# Nanobody design against a DUF1491 family protein

The surface this nanobody covers, on a DUF1491 family protein from Pleomorphomonadaceae, combines a hydrophobic patch of strands, a short helix bearing an exposed phenylalanine, and a more polar helix alongside. All structures and outcomes described here are computed predictions, and none comes from a binding experiment.

Target sequence: MRVTTDFWVSAYVRRRNDGGRFTAVVRRGSAEAGAVFVKISRLDGTADLFAPLPQAFFGEGETATTGGRIFEQVMVAAPEADVDSRLASERRFDPDCWIVESESRDGGHDLDVRSADDLG

Starting nanobody: QVQLQESGGGLVQPGGSLRLSCAASGFTFSLYVMYWVRQAPEKGLEWVSTIMYDGGRAYYKDSVKGRFTVSRDNAKNTLYLQMNSLKPEDAAQYYCATVEYSGGTAKTYRGQGTQVTVSS

Computed backbone of the complex, before any changes:
Amino acid sequence: MRVTTDFWVSAYVRRRNDGGRFTAVVRRGSAEAGAVFVKISRLDGTADLFAPLPQAFFGEGETATTGGRIFEQVMVAAPEADVDSRLASERRFDPDCWIVESESRDGGHDLDVRSADDLG
Amino acid sequence: QVQLQESGGGLVQPGGSLRLSCAASGFTFSLYVMYWVRQAPEKGLEWVSTIMYDGGRAYYKDSVKGRFTVSRDNAKNTLYLQMNSLKPEDAAQYYCATVEYSGGTAKTYRGQGTQVTVSS
């Protein structure tokens, strides 16, 4: 059974805040099923952006892990304004998406991130 | 509206080279990760390469590392794939692609493709 987006986001936000990394939902989307975007502010004017992994490109990755979501890092230490502009584009297009922001000077994110190198 | 148009395919002998181009419009190209994917007859879609929004990082399928180079010119909204040392197994329809996230899942958007044929 797959957890709802609301449940997944709530668990992620709590885990980050319990670990001392200020984290908030800045855009709430569909409770049942919405794409989740995660911005990690590095507190130096840059941020990272993580978006859902497009698994169709990378072969058979079964998504039946309990509670799991797999992300791709789509912006790496980019100017925060550029990250915000990229997210504004998603907000305008997709009323169901969620945007979560978290602070981390070292870029820690606690996400399941797969890069193209990891997938082959 | 998003538009992607590939060009530069053709017939080449093993060991030869080709350079593919992808003209992009209808979105802020410089803020999006871009991909090259390919499809041989009666086979599934196969990921080839990924390039970050700013061109600062690129990733390759293992079988093409050292032979293929992806690049982008954000001022011209153009993605490139330089293919050297081509092999018969590289023959395929090549597509440039980006990812659309509407509906809660990561879905691909790709152009019409360009055919690469390698004579044995």

Residues are numbered sequentially along each chain, without an antibody numbering scheme. Every edit is in the binder.

In the starting model, binder Y35, V37, L45, A97 and T108 gather around target F57 on the short helix. From CDR3, Y101 lies against target F37, A51 and P52, while V99 meets target P54. CDR2 covers the target stretch from V74 to A78, and CDR1 reaches the helix carrying target R86 and S89.

## Round 1: Y32H+T50N+Y59R

Y32H+T50N+Y59R ranks lower than the starting design. Before the edits, Y32 in CDR1 rests on target R86 and hydrogen bonds to S89. In CDR2, T50 grazes target E72 and A116, and Y59 lies against target A116 and D117.

The variant has no reliable pose, so its contacts are unknown. The shorter histidine may fail to reach target S89, but any of the edits could be responsible.

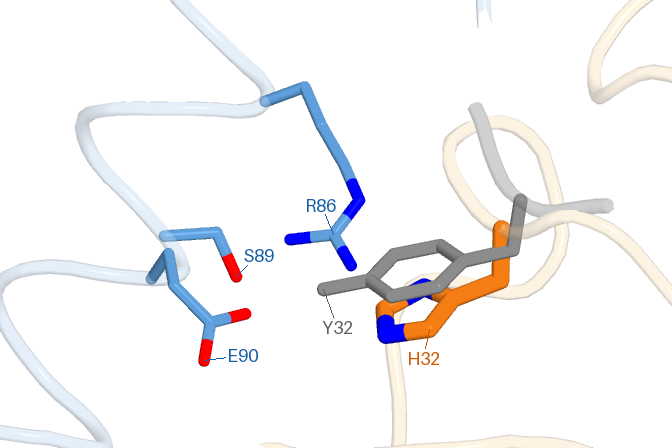
Y32H beside target R86, S89 and E90, with the old side chain in gray, the new one in orange and target residues in blue. Each close-up shows one of several predicted models, with close polar atoms joined by dashes; the text counts only contacts that most of the models share.

## Round 2: Y53K+Y59G+S102F

Predicted affinity decreases sharply with Y53K+Y59G+S102F. The edits remove aromatic rings from CDR2, where Y53 covers target M75 and A78 and Y59 meets target A116 and D117. They also add one in CDR3, where S102 only brushes target D94.

The new complex is too uncertain to interpret. Lost ring packing is a plausible cost, since neither lysine nor glycine offers a broad, flat face, though the edits cannot be judged separately.

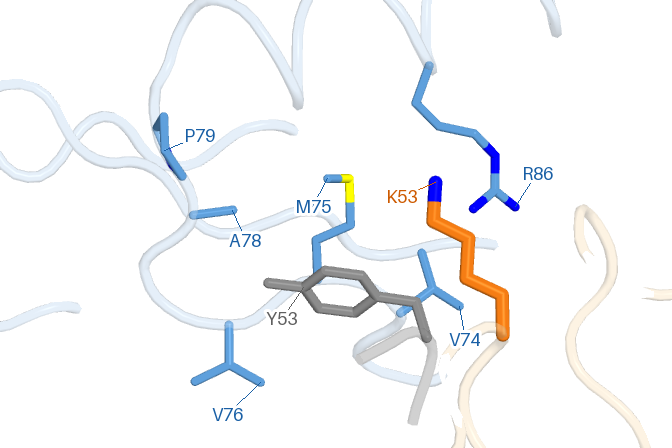
Y53K with target V74, M75, V76 and A78 among the surrounding residues.

## Round 3: S102R

With S102R, the design ranks lower. This CDR3 position trades a glancing contact with target D94 for packing against F93. Elsewhere, binder Y35 gains contact with target P54 and F58, and binder Y101 hydrogen bonds to the backbone of target P52, while binder A106 loses that proline.

Arginine near an aspartate might be expected to form a salt bridge, but none appears. The contacts do not readily explain the decline.

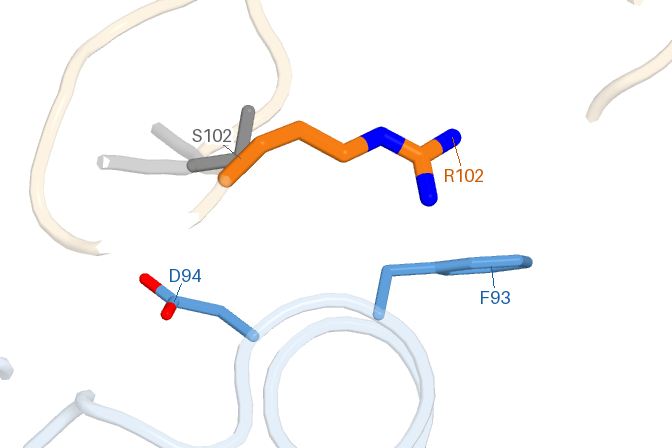
S102R next to target F93 and D94.

## Round 4: L31E+A97W+A106M

L31E+A97W+A106M brings a large decrease in predicted affinity. In the running best, L31 of CDR1 lies along target D82, S85 and R86. In CDR3, A97 touches target F57, and A106 sits against target P52 and P54.

No dependable pose emerges afterwards. Glutamate could be repelled by target D82, and either enlarged side chain could crowd a space suited to alanine. These remain untested explanations.

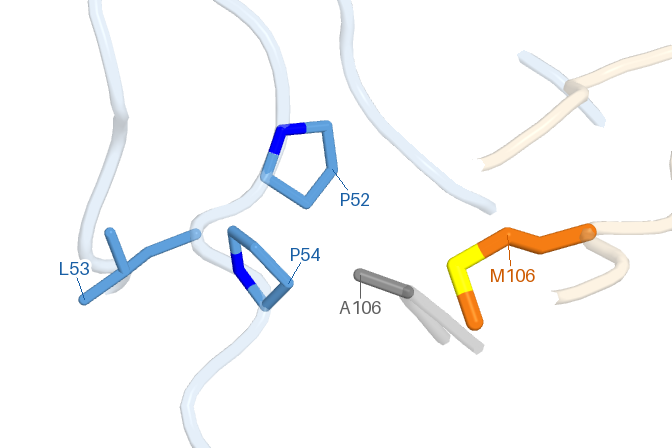
A106M with target P52, L53 and P54, the variant superimposed on the earlier design's pose.

## Round 5: T105W

T105W ranks lower than the running best. Neither threonine nor tryptophan holds a consistent target contact from this CDR3 position. Nearby, binder Y101 gains a hydrogen bond to the backbone of target P52, and binder A106 stops packing there. The loop may settle differently, but the cause of the loss is unclear.

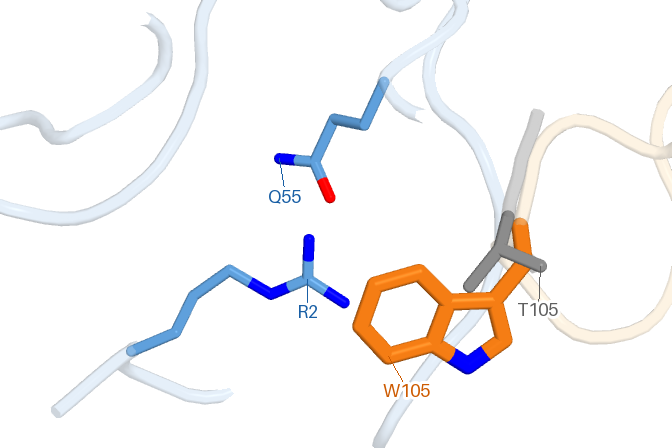
T105W shown with target R2 and Q55.

## Round 6: M52T

After M52T, predicted affinity decreases steeply. The CDR2 methionine rests on V74 in a target strand, whereas the threonine variant cannot be placed with confidence. Threonine is shorter, more polar and branched near the backbone, so it probably cannot fill the space that a flexible methionine occupies.

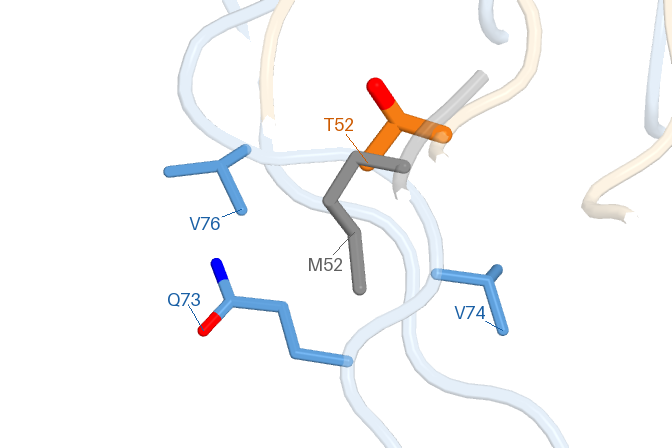
M52T beside target Q73, V74 and V76.

## Round 7: L31W+M52T+Y59K

The combination L31W+M52T+Y59K ranks far lower. It alters the leucine lying on target D82, S85 and R86, the methionine on target V74, and the tyrosine on target A116 and D117, leaving no trustworthy pose. M52T alone already causes a large loss, so little can be learned about its companions beyond their failure to rescue it.

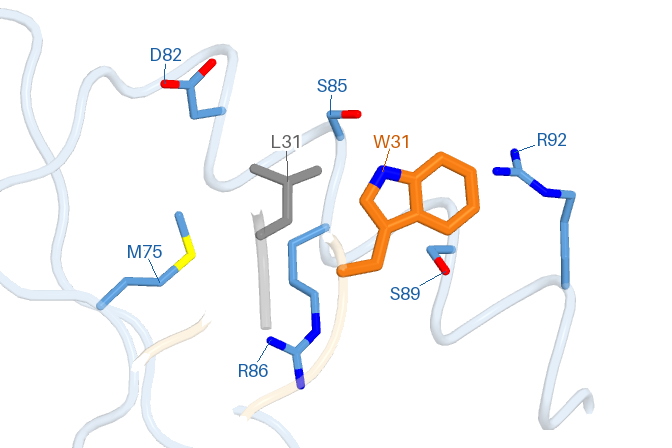
L31W near target D82, S85, R86 and S89.

## Round 8: V33T+Y35H

Predicted affinity decreases with V33T+Y35H, and the starting design remains the running best. In CDR1, V33 touches target V74, while Y35 lies against target F57 and E72 and hydrogen bonds to the latter.

The variant's placement is uncertain. Threonine would bring a hydroxyl into a hydrophobic contact, and histidine may be too short to keep tyrosine's hydrogen bond. Either could contribute.

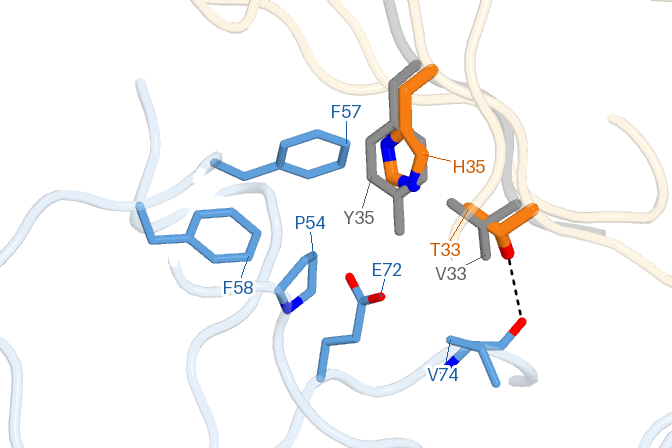
V33T+Y35H with target P54, F57, F58, E72 and V74.

## Round 9: T105W+T108L

T105W+T108L ranks higher and becomes the running best. Where T108 in CDR3 touches only target F57, leucine spreads across P54, A56 and F57. Binder W105 now rests on target Q55, and binder A106 forms a backbone-to-backbone hydrogen bond with that glutamine. In exchange, binder L45, W47 and A106 lose packing with target F57, F58 and P54, respectively.

Since T105W alone ranks lower, the gain points to T108L, by itself or in cooperation with the tryptophan. Leucine's larger nonpolar surface likely suits this hydrophobic patch better than threonine does.

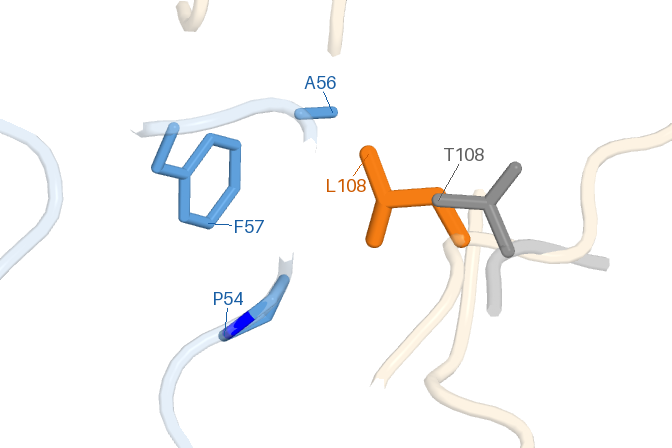
T108L alongside target P54, A56 and F57.

## Round 10: Y101K

Y101K decreases predicted affinity greatly. In the running best, this CDR3 tyrosine nestles among target F37, A51, P52 and E90. With lysine, the binder has no well-defined position. Although lysine could in principle pair with target E90, most of these neighbours are nonpolar and probably favor an aromatic ring over a charge.

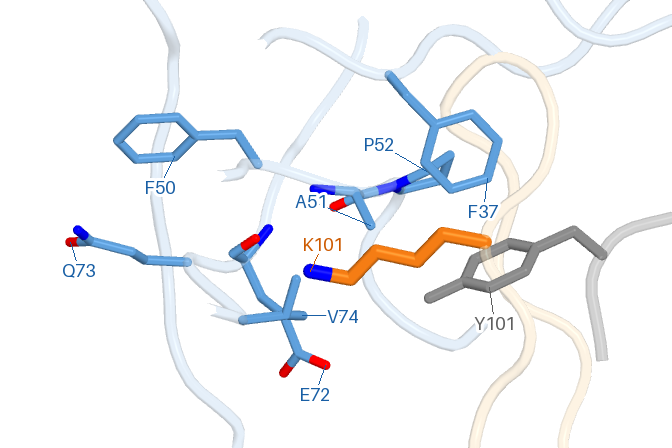
Y101K overlaid on the earlier design's pose, with target residues including F37, A51, P52 and E72.

## Round 11: Y35I+G104N

With Y35I+G104N, the design ranks much lower. Beforehand, binder Y35 contacts target F57 and hydrogen bonds to E72, while G104 in CDR3 makes a backbone hydrogen bond with target A33.

The new contacts cannot be read reliably. Isoleucine lacks both ring and hydroxyl, and asparagine may resist a backbone shape that glycine adopts easily, but the share of each is unknown.

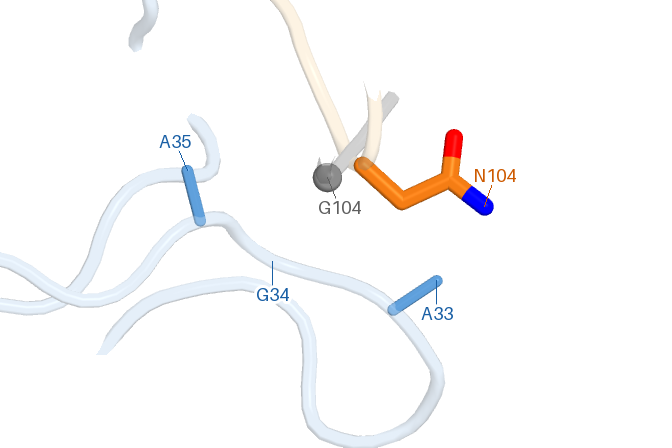
G104N beside target A33, G34 and A35.

## Round 12: V99Y

A large decrease in predicted affinity follows V99Y. The CDR3 valine sits against target P54, and the tyrosine variant yields no convincing pose. The likeliest reading is that a compact side chain fits here and a long aromatic one pushes the surfaces apart.

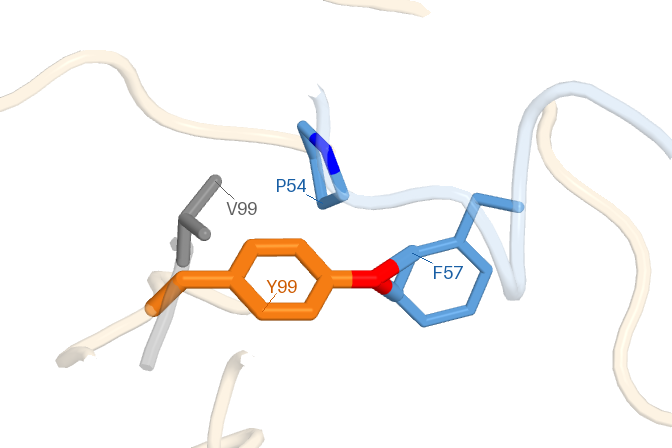
V99Y with target P54 and F57.

## Round 13: Y53W

Predicted affinity increases with Y53W, which is carried forward. Tryptophan keeps the CDR2 tyrosine's contacts with target M75 and A78 and adds V76. Its broader ring seems to cover more of this hydrophobic stretch, where a strand runs into a loop. The neighbouring binder M52 eases away from target V74.

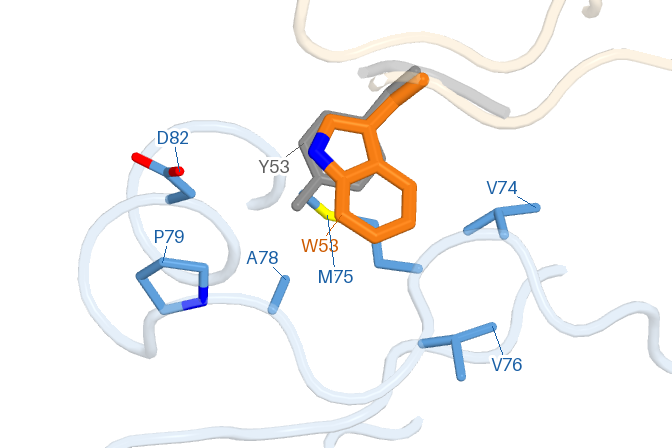
Y53W near target V74, M75, V76, A78 and P79.

## Round 14: M52G

M52G ranks far below the running best. By now the methionine only skims target Q73, V74 and V76, and glycine makes no lasting contact. Binder W47 and Y59 pick up target D117, while Y59 leaves target A116.

Such light contacts hardly account for so large a loss. As threonine also fares badly, methionine may fill space at the interface or support the shape of CDR2 in a way that shorter residues cannot.

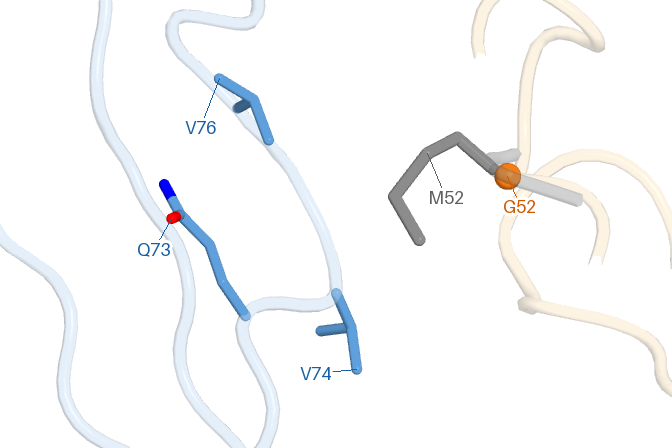
M52G shown with target Q73, V74 and V76.

## Round 15: W105T

The reversion W105T leaves predicted affinity about the same, and the running best keeps W105. Either side chain lies against target Q55. With threonine, binder W47 gains target D117 and binder Y59 loses target A116. Tryptophan thus appears dispensable, which strengthens the case for T108L as the useful edit of round 9.

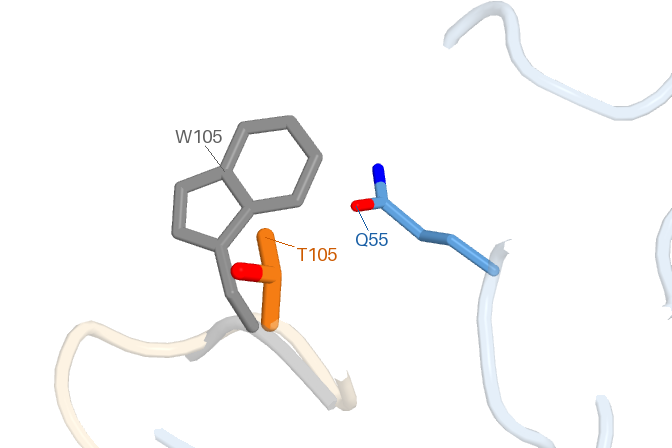
W105T next to target Q55.

## Round 16: K107H

K107H ranks higher and joins the running best. The CDR3 lysine has no stable partner on the target, whereas histidine hydrogen bonds to Q55. Binder W105 also gains target F58, and binder W47 gains target D117, as binder Y59 loses target A116.

A compact ring able to donate or accept a hydrogen bond is a reasonable match for a glutamine amide, and this may explain the gain.

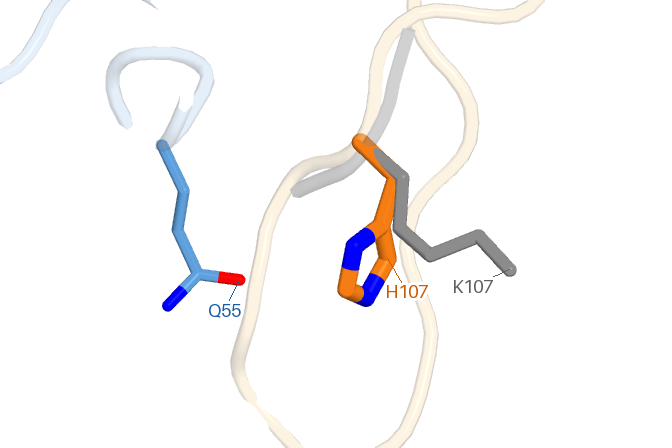
K107H beside target Q55.

## Round 17: Y59F+E100R+S102R

Y59F+E100R+S102R increases predicted affinity, and the edits are kept. Position 59 in CDR2 and position 100 in CDR3 have no persistent target contact before or after, and position 102 gives up its faint touch on target D94.

Direct contacts therefore do not explain the gain. A more positive CDR3 might complement acidic target residues such as E90 and D94 at a distance. However, S102R alone ranks lower in the starting design, and no individual edit can be credited.

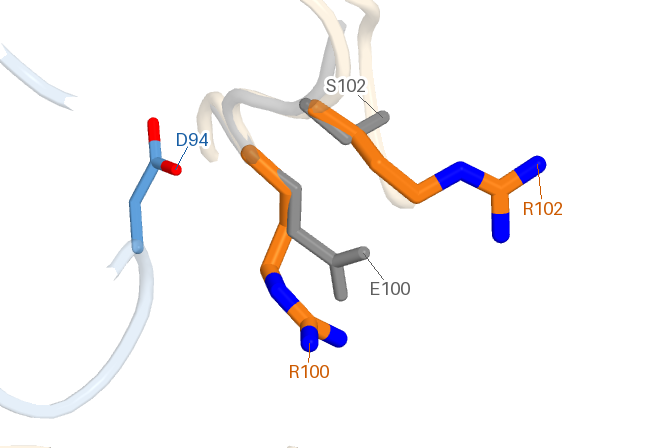
E100R+S102R shown with target D94.

## The resulting design

The overall best carries Y53W+Y59F+E100R+S102R+T105W+K107H+T108L. It ranks far higher than the start, and its interface is predicted with confidence.

Final nanobody: QVQLQESGGGLVQPGGSLRLSCAASGFTFSLYVMYWVRQAPEKGLEWVSTIMWDGGRAFYKDSVKGRFTVSRDNAKNTLYLQMNSLKPEDAAQYYCATVRYRGGWAHLYRGQGTQVTVSS

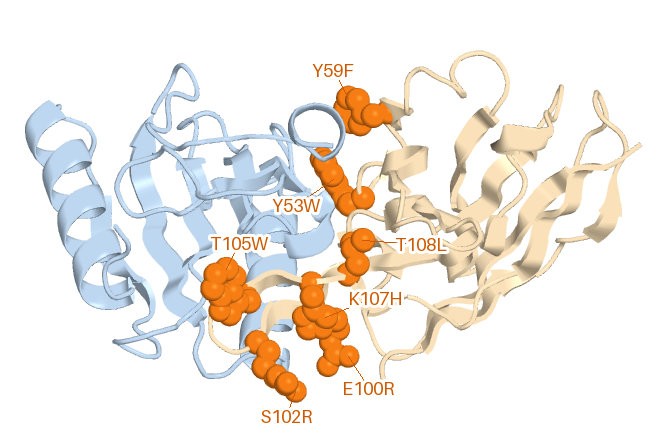
The whole final complex, with the target in pale blue, the binder in pale orange and side chains that differ from the start as orange spheres.

## What this target wants from a binder

The predictions favor modest extensions of existing hydrophobic contacts: leucine at binder position 108 over target P54, A56 and F57, and tryptophan at binder position 53 over target M75, V76 and A78. They also favor keeping the binder's aromatic Y101 against target F37, A51 and P52, its compact V99 against target P54, and its long M52 near target V74.

In the final model, binder Y32, Y35 and G104 hydrogen bond to target S89, E72 and A33, respectively, while binder L31 and V33 cover target R86 and V74. Retaining these looks prudent, although they are only edited in combinations. Histidine is favored at binder position 107, but its bond to target Q55 is not among the final contacts. Position 105 accepts threonine or tryptophan once L108 is present, and added positive charge in CDR3 is favored only within a combined edit.

The predictions argue against shortening binder M52, putting a bulky ring at position 99 or replacing Y101 with lysine. More tentatively, they discourage trading the binder's other hydrophobic contacts for polar or charged side chains.